# Reading a nanobody interface on an S4 domain protein

The target is an RNA-binding S4 domain-containing protein from unclassified Candidatus Eisenbacteria, or possibly one domain of it.

Target sequence: MRFDLALFELRLFKSRTAAQEAIERGDARLNGGPVKPSHALKPGDRVTVAHGDRARTYEVLGLPRRGLGKEAARALVREIGEA

Starting nanobody: EVQLVESGGGLVQAGGSLRLFCAASGFTVSKYSIAWLRQAPGKRREWVADILANGIIFYADSVKDRFTISRDNAKNTVSLQMNSLKPEDTAIYFCARHKNPKLMLLADYDDKEVYWGQGTQVTVSS

Predicted structure:
Amino acid sequence: MRFDLALFELRLFKSRTAAQEAIERGDARLNGGPVKPSHALKPGDRVTVAHGDRARTYEVLGLPRRGLGKEAARALVREIGEA
Amino acid sequence: EVQLVESGGGLVQAGGSLRLFCAASGFTVSKYSIAWLRQAPGKRREWVADILANGIIFYADSVKDRFTISRDNAKNTVSLQMNSLKPEDTAIYFCARHKNPKLMLLADYDDKEVYWGQGTQVTVSS
């Protein structure tokens, strides 16, 4: 699944456009590193999201499906620490 | 005019340490995201670490806990402290900045969109 779509469907961003912009700024990372918005996300990957001067890291437990409710989507990630 | 100049490379034995410096001119380092990348012989350039304008730092898994990036705003420099060096760390090291101040270097780097330094050689002997 594309990284930008996955970030939106996992409810880490409010829109796919917001996710894409964050990736391009370096505010959303896959396994610590910068990747294209089109990069494939896999279960077991780590996602880091930076807001202001802080970042949070999540382990992806499974791939989201379109139309997933917010609670169900949040069950697909596990915060693994403030990093 | 924007320039980045790397220094501090050299020959070191495995387990040793080196400190690299990236001297910036023509811009203020704290206003941009600055990345360190490296290129080993016969390999593609690899992202190593970066520091965002807001001060958030990221490391590649291969260097995490061994390398430390820092920024000195008074000297307008970014540095990379490299400890516990391994032969696989042998590469030319570059500091880089995206030409657009709002963007970060992506994994598929287009050289036309990037200010690069000339690079500094790091060689780690076994």
């Amino acid at each position: 699944m594309r990284f930008d779509l996955a970030l939106f469907e996992l409810r880490l961003f409010k829109s796919r456009t917001a996710a894409q912009e964050a990736i391009e700024r370096g505010d959303a990372r896959l396994n610590g590193g910068p990747v294209k918005p089109s990069h494939a996300l896999k279960p077991g990957d780590r996602v880091t999201v930076a807001h202001g001067d802080r970042a949070r890291t999540y382990e992806v437990l499974g791939l989201p499906r379109r139309g997933l409710g917010k609670e169900a989507a949040r069950a697909l990630v596990r915060e693994i620490g403030e990093a | 005019e924007v320039q980045l100049v790397e220094s501090g490379g050299g020959l070191v034995q495995a387990g040793g340490s080196l400190r690299l410096f990236c001297a910036a001119s023509g811009f203020t380092v704290s206003k941009y995201s600055i990345a360190w990348l490296r290129q080993a012989p016969g390999k593609r350039r690899e992202w190593v670490a970066d520091i965002l304008a807001n001060g958030i730092i990221f490391y590649a898994d291969s260097v995490k806990d061994r390398f430390t990036i820092s920024r000195d705003n008074a000297k307008n420099t970014v540095s990379l402290q490299m400890n516990s060096l391994k032969p696989e760390d042998t590469a030319i090291y570059f500091c880089a900045r995206h030409k657009n101040p709002k963007l970060m270097l992506l994994a598929d780097y287009d050289d036309k969109e990037v200010y690069w330094g000339q690079g500094t050689q790091v060689t780690v002997s076994s």

The site spans the target's helical residues I23 to R25, strand residues including R29, R46 and T48, and loops at G26 to D27, N31 to K36 and G52 to D53. Numbering is sequential along each chain, not by an antibody scheme. Structures and binding effects alike are computed, and none has been checked by experiment.

## Round 1

In CDR3, M104 rests against target R25 and G26 and makes a backbone hydrogen bond with E24. What does M to V at position 104 do?

It is predicted to boost binding greatly, and becomes the running best. Valine keeps those contacts and adds target P34. Its short, branched side chain probably fits more snugly than flexible methionine.

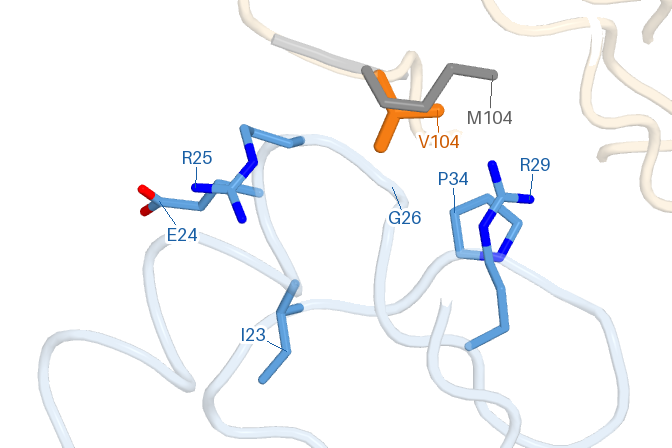
M to V at position 104, old side chain gray and new orange, with target residues including E24, G26 and P34 in blue. Each close-up shows one of several predicted models, with close polar atoms joined by dashes; the text follows the consensus of the predictions, so the two can differ.

## Round 2

F58 in CDR2 lies against target R29 and T48. How does F to S at position 58 fare?

It ranks far lower and is dropped. The model cannot place the binder reliably, so new contacts are unknown. Serine presumably loses the broad packing surface of the ring.

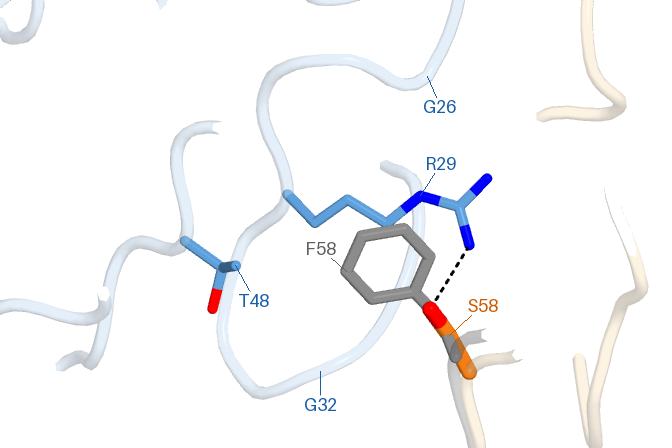
F to S at position 58, near target R29 and T48.

## Round 3

N54 in CDR2 hydrogen-bonds to the backbone of target G52. What follows from N to D at position 54?

The ranking hardly moves, and N54 stays. Aspartate gives up the hydrogen bond and puts negative charge near target D27. Both look unfavorable, so the contacts do not explain this tolerance.

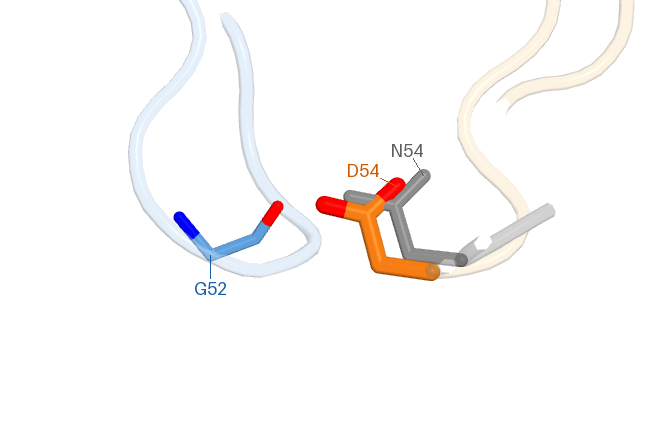
N to D at position 54, beside target G52.

## Round 4

Starting again from the hydrogen bond to target G52, what about N to R at position 54?

This variant is predicted to bind better and becomes the running best. Arginine retains that bond, packs against G52 and forms a salt bridge with target D27. Either addition could account for the gain.

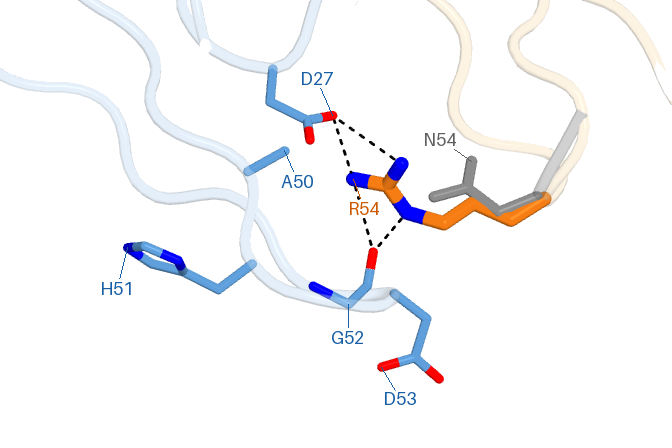
N to R at position 54, with target D27 and G52.

## Round 5

Binder R54 now engages target D27 and G52. How does V compare, in the mutation R to V at position 54?

It ranks about the same, and arginine stays. Valine packs against target G52 and D53. Binder I56 gains contact with the target's own R54, while binder L106 trades target V35 and K36 for I23 and E24. The salt bridge seems replaceable, and the G52 packing shared by valine and arginine may matter more.

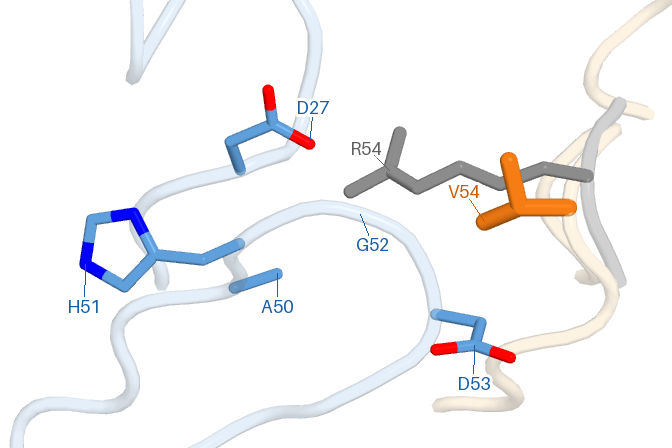
R to V at position 54, with target D27, G52 and D53.

## Round 6

L52 in CDR2 only grazes target R25, G26, D27 and R29. Does L to G at position 52 matter?

The variant is predicted to bind far worse, so leucine remains. Glycine makes no lasting target contact. Leucine may fill space or steady CDR2 more than its light contacts suggest.

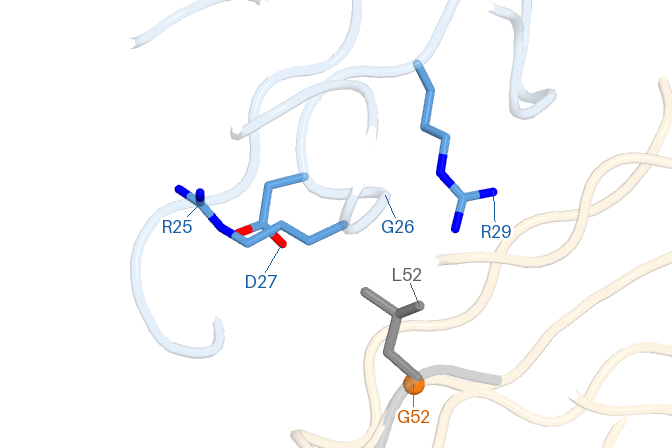
L to G at position 52, with target R25, G26, D27 and R29.

## Round 7

Binder V104 hydrogen-bonds to target E24 through the backbone and leans on R25 and G26. What happens with V to P at position 104?

It ranks far lower and is set aside. Of those contacts, only R25 survives. Binder R54 and L106 lose packing on target G52 and K36 respectively, though binder I56 gains target R54. Proline has no backbone NH to donate and restricts loop shape, either of which could be responsible.

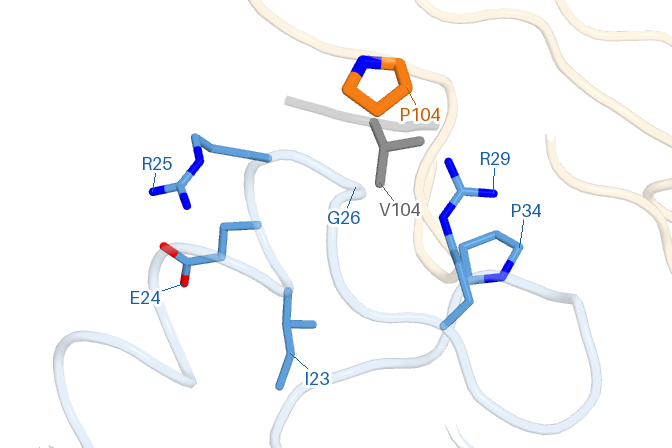
V to P at position 104, with target E24, R25 and G26.

## Round 8

L105 in CDR3 just brushes target P34. What is the effect of L to V at position 105?

The mutation is predicted to be helpful and joins the running best. Valine touches P34 only lightly too, so the contacts leave the gain unexplained.

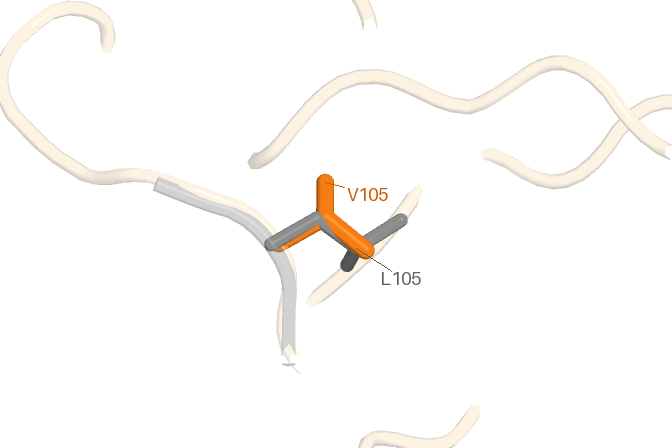
L to V at position 105, with no target residue near enough to draw.

## Round 9

L106 in CDR3 lies along target P34, V35 and K36. Where does L to G at position 106 rank?

It ranks far lower, and leucine is kept. Glycine merely skims P34, and the salt bridge from binder D108 to target K36 disappears. Leucine probably both covers this loop and helps align the charged pair.

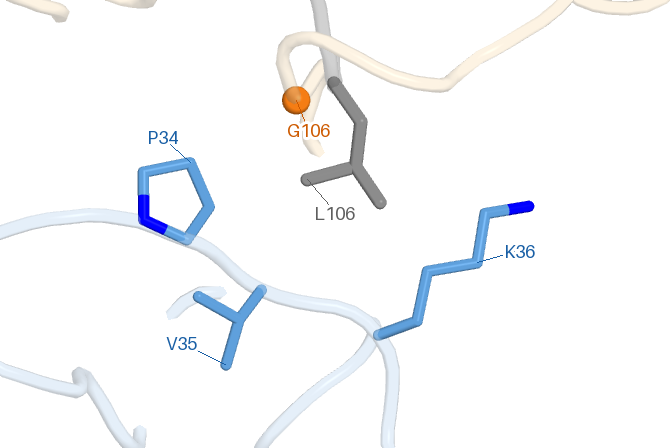
L to G at position 106, with target P34, V35 and K36.

## Round 10

Binder D108 forms a salt bridge with target K36. What does D to G at position 108 change?

It is predicted to diminish binding and is not kept. Glycine has no persistent target contact, suggesting that the charge pair contributes. The penalty is smaller than in round 9, where packing goes as well.

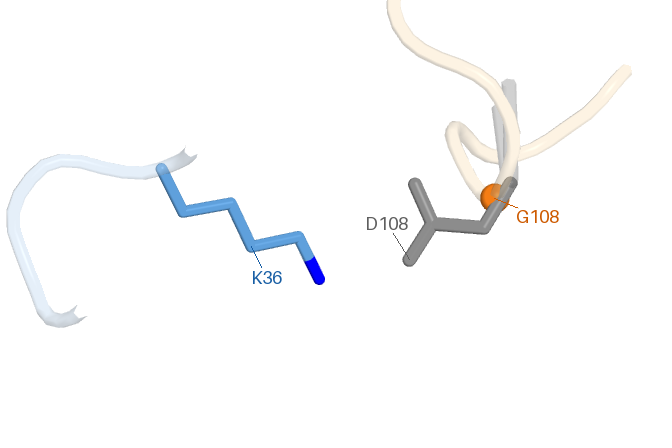
D to G at position 108, beside target K36.

## Round 11

Binder L52 sits lightly against target R25, G26, D27 and R29. How does L to W at position 52 turn out?

It is predicted to be very harmful, and L52 stays. Tryptophan packs against target G26, D27 and A50, and binder V104 gains target P34. These added contacts do not explain the loss, though the bulky ring may strain the fit.

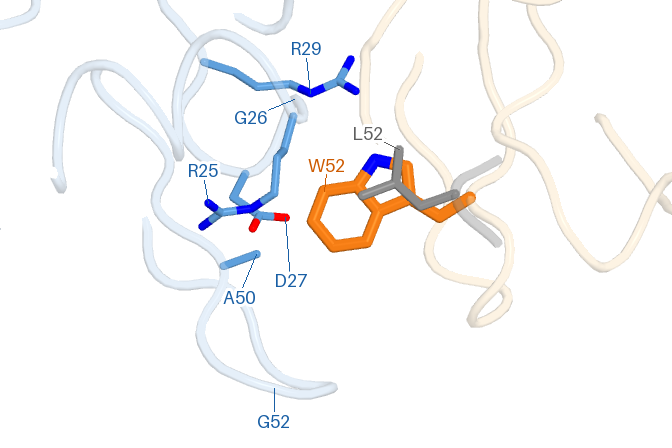
L to W at position 52, with target G26, D27 and A50.

## Round 12

Binder V105 makes glancing contact with target P34. What comes of V to Y at position 105?

The design ranks far lower, leaving valine in place. Tyrosine also only grazes P34, while binder D108 adds packing against target K36. The contacts offer no clear cause, but the order of valine, leucine, then tyrosine suggests that compactness suits this loop position.

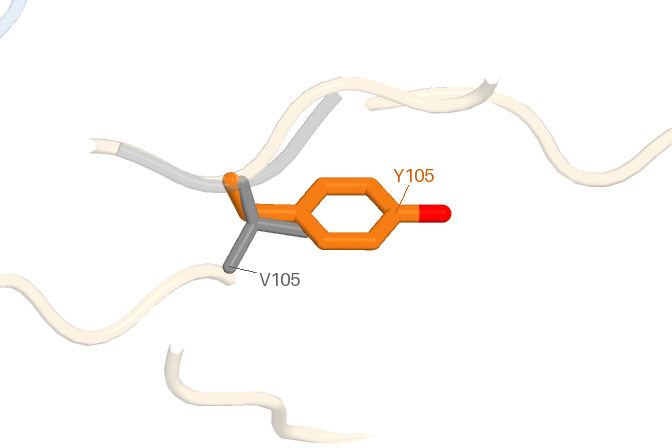
V to Y at position 105, with no target residue in drawing range.

## Round 13

Y109 in CDR3 has no stable contact with the target. Does Y to M at position 109 make a difference?

It is predicted to be harmless, ranking about level, and the running best is unchanged. Methionine makes no stable contact either, consistent with a peripheral position.

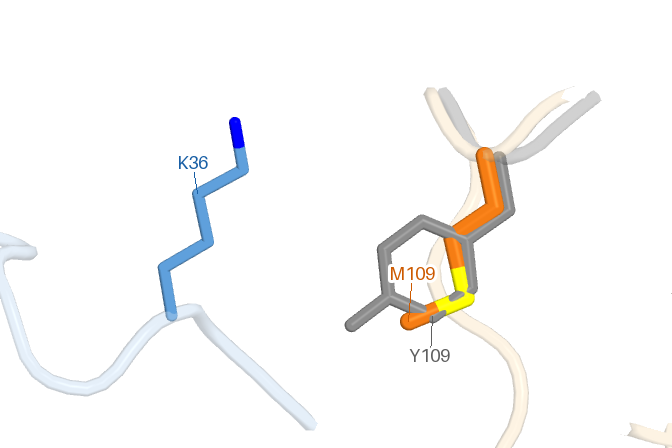
Y to M at position 109, with target K36.

## Round 14

Binder V104 still meets target E24, R25 and G26. How does V to L at position 104 compare?

It is predicted to bind far worse and is discarded. Leucine holds no consistent target contact, even through its backbone. Given methionine's lower rank too, longer side chains seem to fit poorly here.

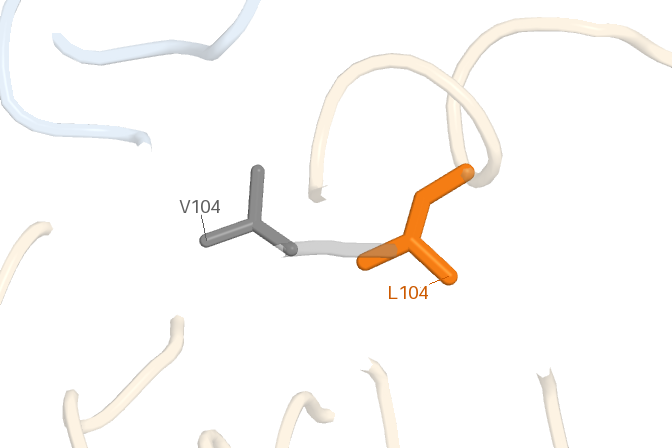
V to L at position 104, with the old binder overlaid on the new pose and no target residue close enough to show.

## Round 15

Binder F58 covers target R29 and T48. What results from F to W at position 58?

The mutation is predicted to diminish binding sharply, so phenylalanine stays. Tryptophan touches the same residues, but binder R54 loses its packing on target G52. The larger ring may displace CDR2, although the contacts change little for so large a drop.

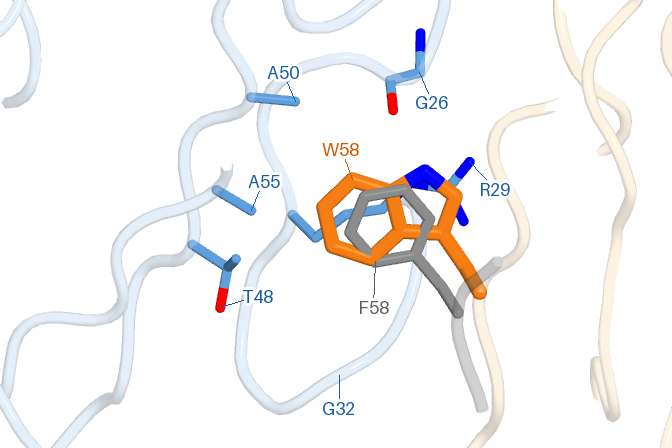
F to W at position 58, with target R29 and T48.

## Round 16

Binder L106 packs against target P34, V35 and the positively charged K36. What does L to D at position 106 do?

It ranks far lower and is not carried forward. Aspartate finds no steady partner, and binder D108 again loses its salt bridge with K36. As with glycine, the likely cost is missing nonpolar packing.

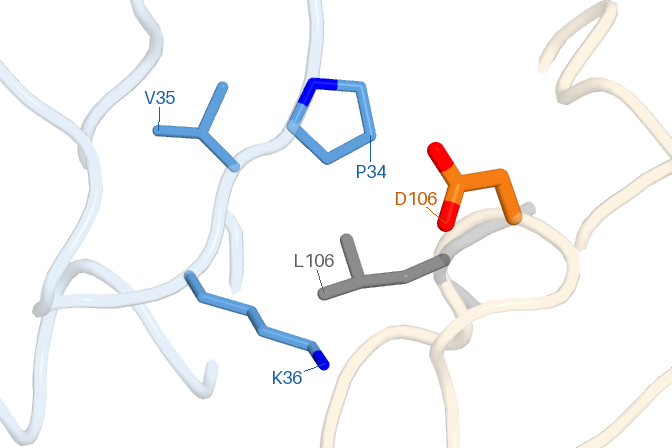
L to D at position 106, with target P34, V35 and K36.

## What this target wants from a binder

The overall best combines M to V at position 104, N to R at position 54 and L to V at position 105. It ranks far higher than the start, with a confidently modelled interface.

Final sequence: EVQLVESGGGLVQAGGSLRLFCAASGFTVSKYSIAWLRQAPGKRREWVADILARGIIFYADSVKDRFTISRDNAKNTVSLQMNSLKPEDTAIYFCARHKNPKLVVLADYDDKEVYWGQGTQVTVSS

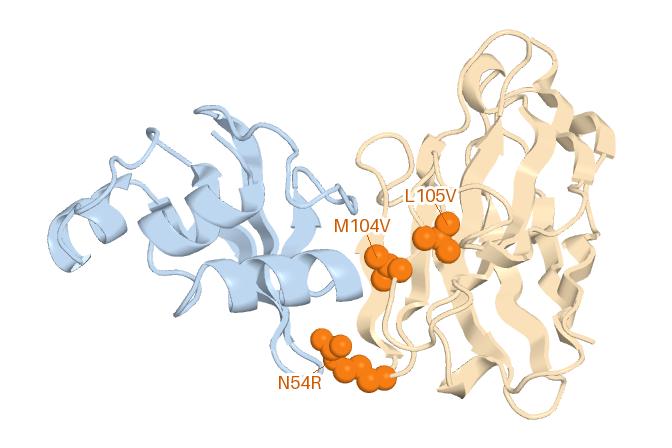
The final complex, target pale blue and binder pale orange, with side chains that differ from the start as orange spheres.

In CDR3, the predictions favor compact valine at 104, backbone-bonded to target E24, and valine at 105. They also favor nonpolar leucine at 106 along target P34 to K36, and aspartate at 108 paired with K36.

In CDR2, they favor phenylalanine at 58 over target R29 and T48, and leucine at 52. At both, the smaller and larger replacements tried rank far lower. Position 54 accepts arginine or valine, each packing on target G52.

Several modelled contacts are never varied: binder W47 on target G32 to P34, I56 on target D53, L103 on target E24, and salt bridges from binder D50 and D61 to target R29 and R46 respectively.

The predictions argue against glycine at 52, 106 or 108, serine at 58, tryptophan at 52 or 58, proline or longer side chains at 104, tyrosine at 105 and aspartate at 106.